The target was the type IV fimbriae assembly protein PilZ from Acidithiobacillaceae.

Target sequence: MELQAEAGGAAKALSVVLRDATAVQRYYMPNIKGGGVLVETLNLLPIGTEVLLMITLPDGQPRAPVMGKVVWVTPPDNREGRPPAIGVQFVNDRSGVLIRIQNALSGLPRNDGEVLSF

Starting binder sequence: NSEEKIKKELHERFLKWLKKKHPKEYKEYIKNGNGEYSYYFVYEMSSEIFPKFEEFIEEEDKNQ

Predicted structure:
């Protein structure tokens, strides 16, 4: 007798390493409600896919696990030649990743009323 | 709820992969109490185990 695996899908974990404030600024997506991160990957997961993000931030603190949901994917024709990527919205940010991102960005030069962000 | 489901599935697959690919690290990981899923699965990975977890994730991406 063989077990039948009608698995509810392939749960995914994505590792995101933001080694300095410039990387945080480049990949942080401030216009997403609750915050989000752009993840360069060849595995273009469908919009709506839930994933576990493992985010390394440049603040010397432990990696931050946070649930995410795919809300953007590189357009199918990719005529701009951009690296393949997905945009992942933070969901139930129990680790406080958004606050840690904002703290990492606070070390960058800024103009009155503006913060450089993605 | 969906976080726990995802983490439980990842934990199970990671254990199978780790046992196969890195049996010495697997034995130590189990000895440290990680043979059963816990809420802290991804939160408390040691510096020895985290690189193995990243290797696991990369290998799953290649097999898609």
């Amino acid at each position: 007798m063989e077990l039948q695996a009608e698995a509810g899908g392939a749960a995914k974990a994505l590792s995101v390493v933001l080694r300095d404030a410039t990387a945080v600024q480049r990949y942080y997506m401030p216009n997403i409600k609750g915050g989000g991160v752009l993840v360069e990957t060849l595995n273009l997961l469908p919009i709506g896919t839930e994933v576990l993000l493992m985010i390394t931030l440049p603040d010397g603190q432990p990696r931050a696990p946070v649930m995410g949901k795919v809300v953007w994917v590189t357009p199918p024709d990719n005529r701009e030649g951009r690296p393949p990527a997905i945009g992942v919205q933070f969901v139930n940010d129990r680790s406080g990743v958004l606050i840690r991102i904002q703290n990492a960005l606070s070390g960058l030069p800024r103009n009155d009323g503006e913060v450089l962000s993605f | 709820n969906s976080e726990e489901k995802i983490k439980k599935e990842l934990h199970e697959r990671f254990l199978k992969w780790l046992k196969k690919k890195h049996p010495k690290e697997y034995k130590e990981y189990i000895k440290n109490g990680n043979g059963e899923y816990s809420y802290y699965f991804v939160y408390e990975m040691s510096s020895e185990i985290f690189p193995k977890f990243e290797e696991f994730i990369e290998e799953e991406d290649k097999n898609q």

All structures and effects described here were computed, and none was measured experimentally.

The first variant changed binder glutamate 3 to serine and glutamate 9 to arginine. It was a poorer predicted binder than the reference, meaning the best design so far, initially the starting sequence. Glu3 had rested against target Met67 and formed a salt bridge with target Arg94, whereas Glu9 only grazed target Gly9 and Ala11. A short, neutral serine probably could not replace Glu3, but the variant could not be placed reliably on the target, and neither swap was tested alone.

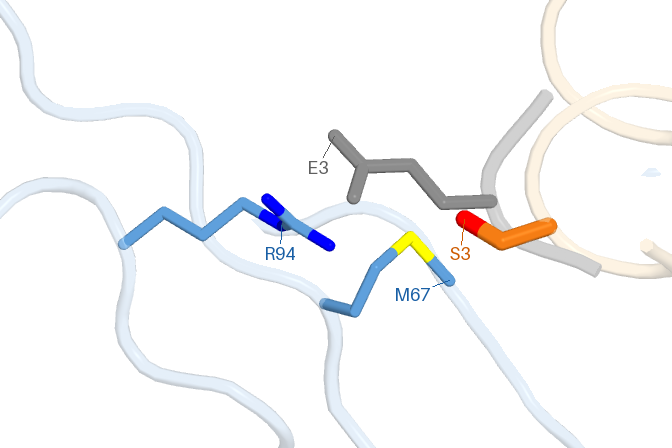
Glutamate 3 to serine, overlaid on the reference pose near target Met67 and Arg94, with the old side chain gray, the new one orange and target residues blue. These views use one predicted model apiece and draw its polar contacts as dashes; some don't hold up in repeat predictions, and the text doesn't count them.

Swapping glutamate 3 to isoleucine together with phenylalanine 50 to tryptophan had a negative predicted effect. No dependable binding arrangement emerged. Isoleucine removed the charge that had paired with target Arg94, while the larger tryptophan may have crowded target Met54 and Arg63, against which Phe50 had lain in helix 3. Either swap could have been responsible.

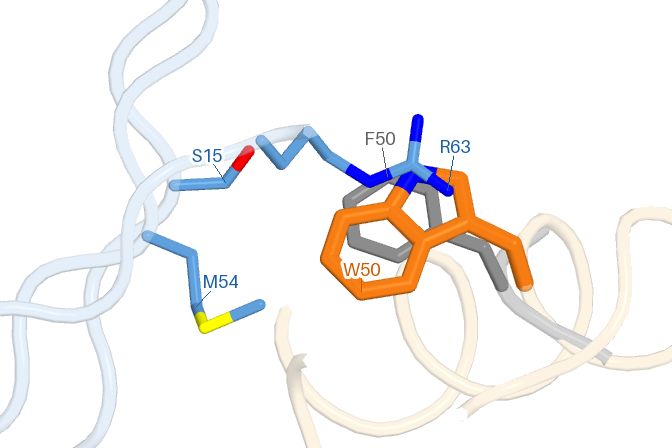
Phenylalanine 50 to tryptophan, overlaid on the reference pose beside target Ser15, Met54 and Arg63.

With aspartate 61 changed to tyrosine, the modelled interface deteriorated. Asp61, in binder helix 3, had formed a salt bridge with target Lys12. Losing the charge or adding a bulky ring may have been the cause, although the variant's position was too uncertain to tell.

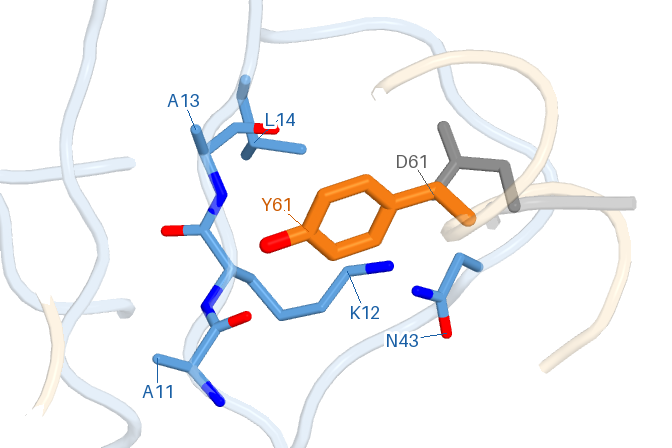
Aspartate 61 to tyrosine, overlaid on the reference pose near target Lys12, Leu14 and Asn43.

The next variant combined glutamate 9 to arginine with tyrosine 43 to arginine, and the modelled interaction got weaker. The binder's loop residue Tyr43 had leaned against target Pro65. Arginine there might have been repelled by nearby target Arg63, but the complex was not confidently modelled, and the charge reversal at position 9 could also have mattered.

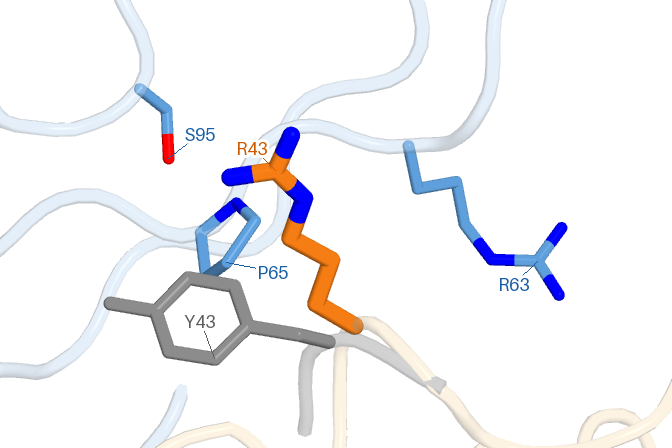
Tyrosine 43 to arginine, overlaid on the reference pose with target Arg63, Pro65 and Ser95.

Changing glutamate 60 to tryptophan gave a poorer predicted binder. Glu60 in helix 3 had made only glancing contact with target Lys12, and the variant had no reliable placement, so the contacts explained little. An acidic residue near that lysine may have offered some longer-range attraction.

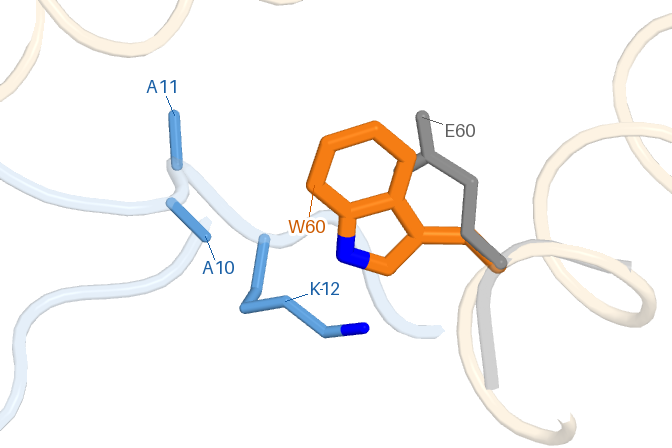
Glutamate 60 to tryptophan, overlaid on the reference pose near target Ala10, Ala11 and Lys12.

For isoleucine 6 to tyrosine paired with tyrosine 43 to isoleucine, the predicted effect was negative. Ile6 in helix 1 had nestled among target Ala11, Glu50 and Met67, where a tyrosine ring may have been too large. The second swap removed the ring beside target Pro65. No trustworthy complex was obtained, and the two effects could not be separated.

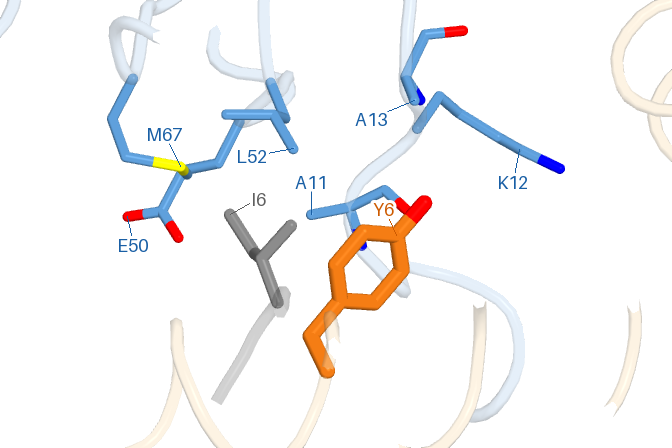
Isoleucine 6 to tyrosine, with target Ala11, Glu50, Leu52 and Met67.

When phenylalanine 50 was swapped to methionine, the modelled interface improved greatly. Met50 lay against the same target residues, Met54 and Arg63, but contacts appeared elsewhere: binder Glu3 hydrogen-bonded to target Asn92, binder Lys7 met target Met67, and binder Glu54 settled against target Arg63. The flexible, unbranched methionine plausibly fitted better than a rigid ring, letting both helices seat more closely. This variant became the reference.

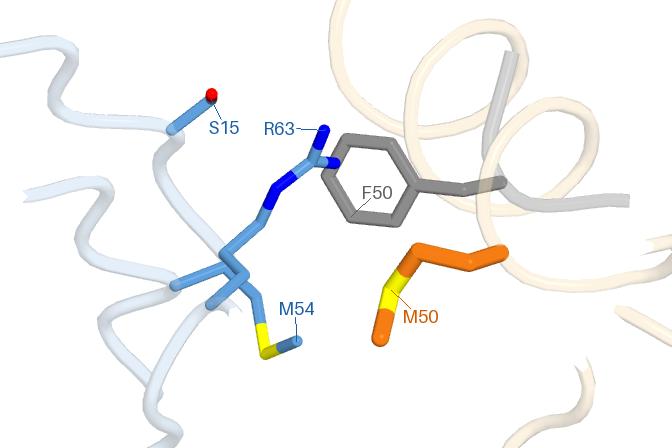
Phenylalanine 50 to methionine, with target Ser15, Met54 and Arg63.

On that background, leucine 10 to phenylalanine made the modelled interaction much weaker. Leu10 in helix 1 had fitted against target Ala11, Lys12, Ala13 and Leu52. The variant lacked a well-defined binding mode, suggesting that this largely nonpolar site was sensitive to shape and had little room for a ring.

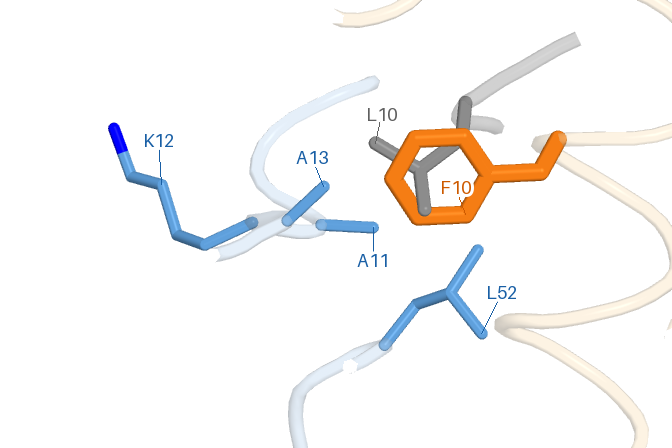
Leucine 10 to phenylalanine, with target Ala11, Lys12, Ala13 and Leu52.

A variant carrying histidine 11 to tyrosine and glycine 33 to aspartate was a far poorer predicted binder. Neither His11 in helix 1 nor Gly33 in a loop had touched the target consistently, and the variant could not be positioned with confidence. The contacts therefore gave no explanation, though the binder's own fold may have been disturbed.

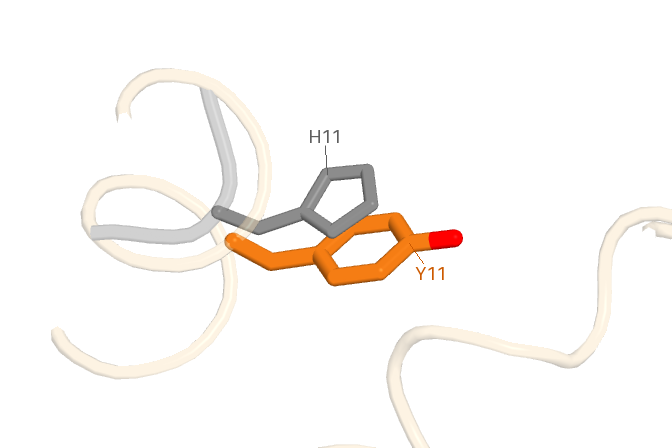
Histidine 11 to tyrosine, with no target residue near enough to be drawn.

Swapping tyrosine 40 to asparagine and proline 51 to aspartate produced a far better predicted binder. Neither original residue had engaged the target steadily. Now the loop residue Asn40 hydrogen-bonded to target Arg94, and Asp51 formed a salt bridge with target Arg63, giving each arginine a polar partner. Removing proline may also have steadied helix 3. The gain could not be divided between the swaps, and both joined Met50 in the new reference.

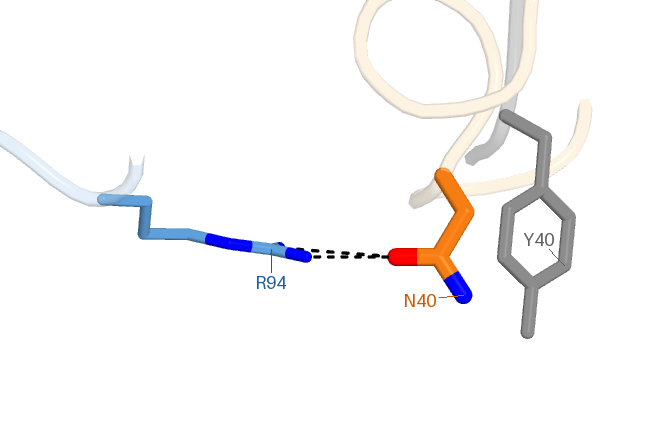
Tyrosine 40 to asparagine, with target Arg94.

With isoleucine 6 and glutamine 64 both changed to histidine, the modelled interface deteriorated sharply. In the reference, Ile6 sat against target Ala11, Glu50 and Met67, and the terminal Gln64 hydrogen-bonded to target Lys12. A polar ring was probably a poor substitute for isoleucine, but no credible arrangement was found, and the swap at position 64 may have contributed.

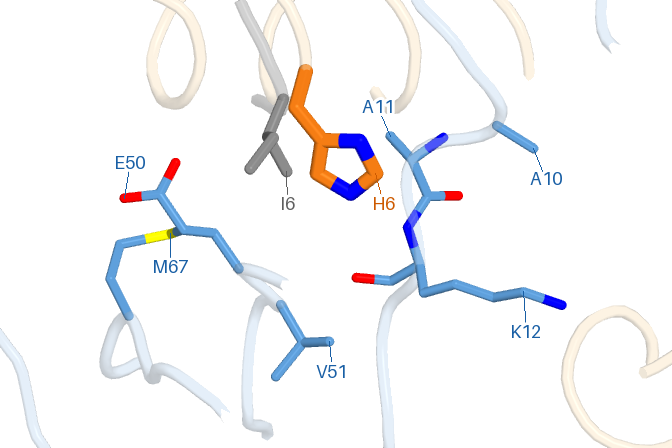
Isoleucine 6 to histidine, overlaid on the reference pose near target Ala11, Glu50 and Met67.

Changing glutamate 3 to lysine left the modelled interaction essentially unchanged. Lys3 kept the contact with target Met67 and exchanged the hydrogen bond to target Asn92 for a salt bridge with target Glu50 and contact with target Val91. Binder Asp61 also paired with target Lys12. The gains and loss apparently balanced, suggesting that a long side chain of either charge could serve here. The reference kept Glu3.

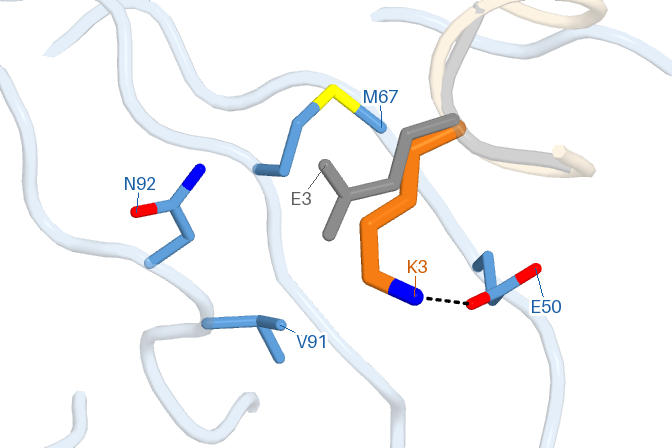
Glutamate 3 to lysine, with target Glu50, Met67, Val91 and Asn92.

The predicted effect of isoleucine 6 to phenylalanine with glutamate 9 to valine was strongly negative. Phe6 retained the contacts of isoleucine and also reached target Val51 and Leu52. Val9 still touched target Ala11 but could not reproduce the hydrogen bond that Glu9 made to its backbone in the reference. Binder Glu3 lost its bond to target Asn92, and binder Leu10 lost contact with target Lys12. The ring may have displaced helix 1, or the missing backbone bond may have been costly. In either case, wider contact at one position did not ensure a better interface.

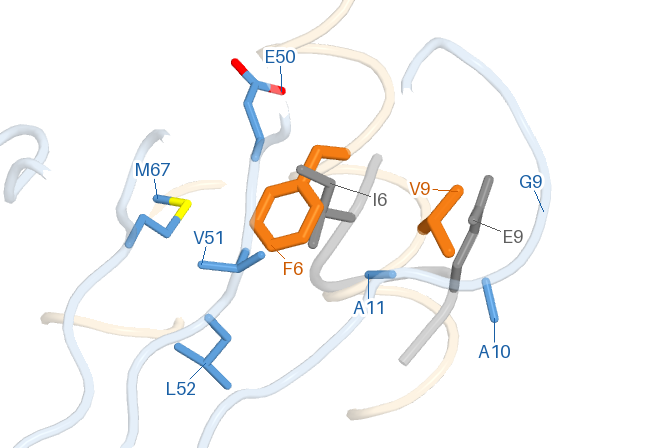
Isoleucine 6 to phenylalanine and glutamate 9 to valine, with target Ala11, Glu50, Val51, Leu52 and Met67.

Tyrosine 43 to serine had a roughly neutral predicted effect. Tyr43 had lain against target Pro65 and Arg94, whereas the small serine only brushed Pro65. The hydrogen bonds from binder Glu3 to target Asn92 and from binder Asn40 to target Arg94 disappeared. In apparent compensation, binder Tyr39 bonded to that arginine and binder Val42 reached target Met54. The swap was not carried forward.

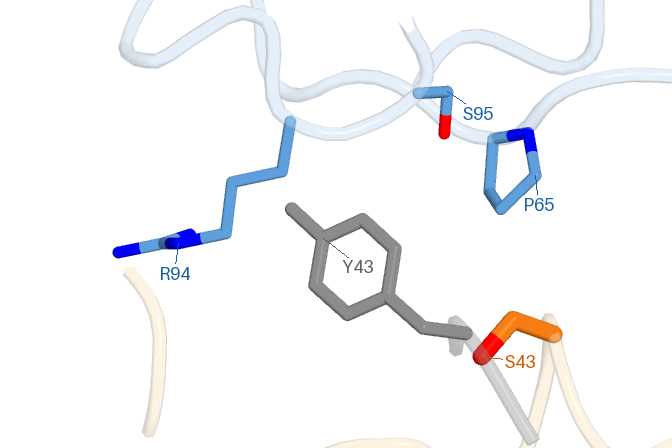
Tyrosine 43 to serine, with target Pro65, Arg94 and Ser95.

When tyrosine 43 was changed to phenylalanine, the modelled interaction got weaker. The ring stayed against target Pro65 but no longer met target Arg94. The same hydrogen bonds were lost as with serine, and binder Glu54 parted from target Arg63, although binder Val42 gained contact with target Met54 and the backbone of binder Ser47 bonded to target Arg63. Here Arg94 acquired no replacement partner, which may explain why the more conservative swap fared worse than serine.

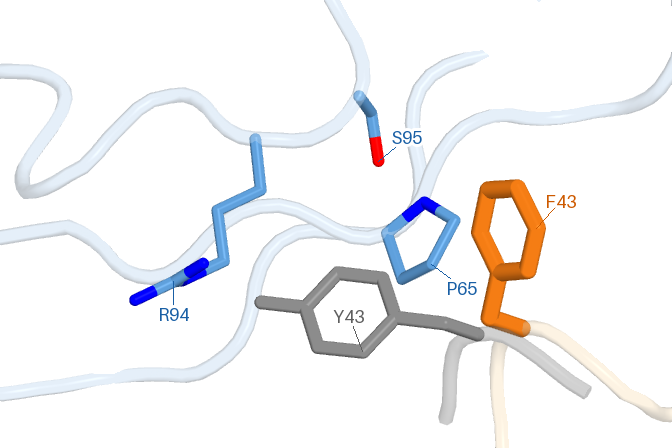
Tyrosine 43 to phenylalanine, with target Pro65, Arg94 and Ser95.

Swapping aspartate 51 to methionine yielded a poorer predicted binder. The salt bridge with target Arg63 gave way to a marginal contact. Because methionine suits a helix well, this suggested that the carboxylate of Asp51 contributed something beyond the removal of proline.

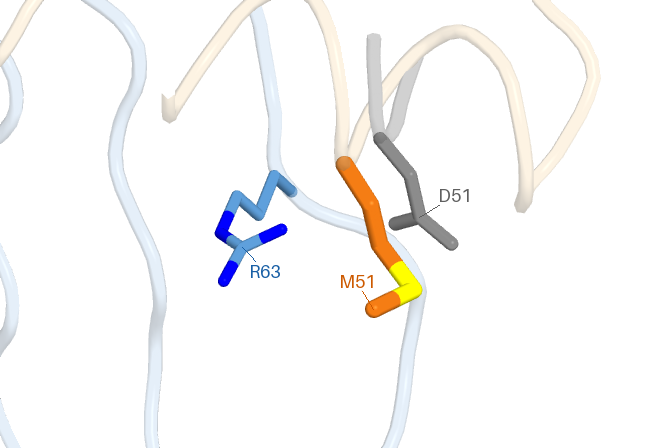
Aspartate 51 to methionine, with target Arg63.

The top-ranked design carried tyrosine 40 to asparagine, phenylalanine 50 to methionine and proline 51 to aspartate. It was a far better predicted binder than the starting sequence, and its interface was modelled with confidence.

Final binder sequence: NSEEKIKKELHERFLKWLKKKHPKEYKEYIKNGNGEYSYNFVYEMSSEIMDKFEEFIEEEDKNQ

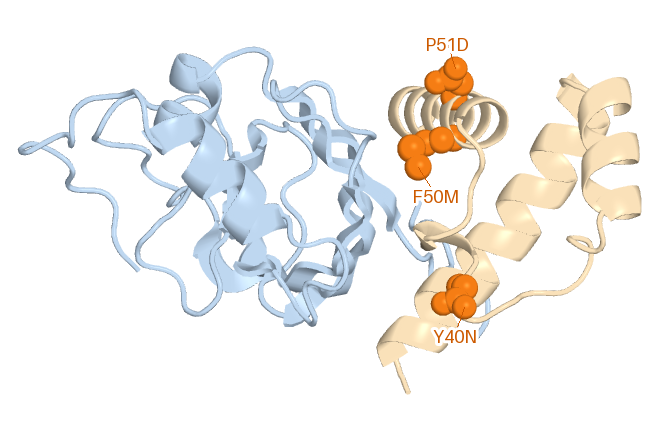
The whole final complex, with the target pale blue, the binder pale orange and the side chains that differ from the start as orange spheres.

Overall, the predictions favored a nonpolar surface against the target's strands, bordered by polar partners for its arginines. In helix 1, medium-sized aliphatic residues, Ile6 and Leu10, covered target Ala11, Ala13, Leu52 and Met67. In helix 3, a flexible methionine was preferred at position 50, against target Met54 and Arg63, with an acidic residue at 51 to pair with that arginine. Binder Val42, Phe53 and Ile57 completed the nonpolar surface but were never varied. Target Arg94 appeared to need a hydrogen-bond partner in the binder's loop, such as Asn40, while position 43 accepted tyrosine or serine. Position 3 tolerated glutamate or lysine, and binder Glu9 and Arg13 supplied hydrogen bonds to the backbone of target Ala11.

The predictions disfavored phenylalanine at binder positions 10, 43 and 50, methionine at 51, and large aromatic residues in place of Glu60 or Asp61. They also argued against rings at position 6 and against replacing Glu9, though less firmly, since those swaps were only examined alongside others.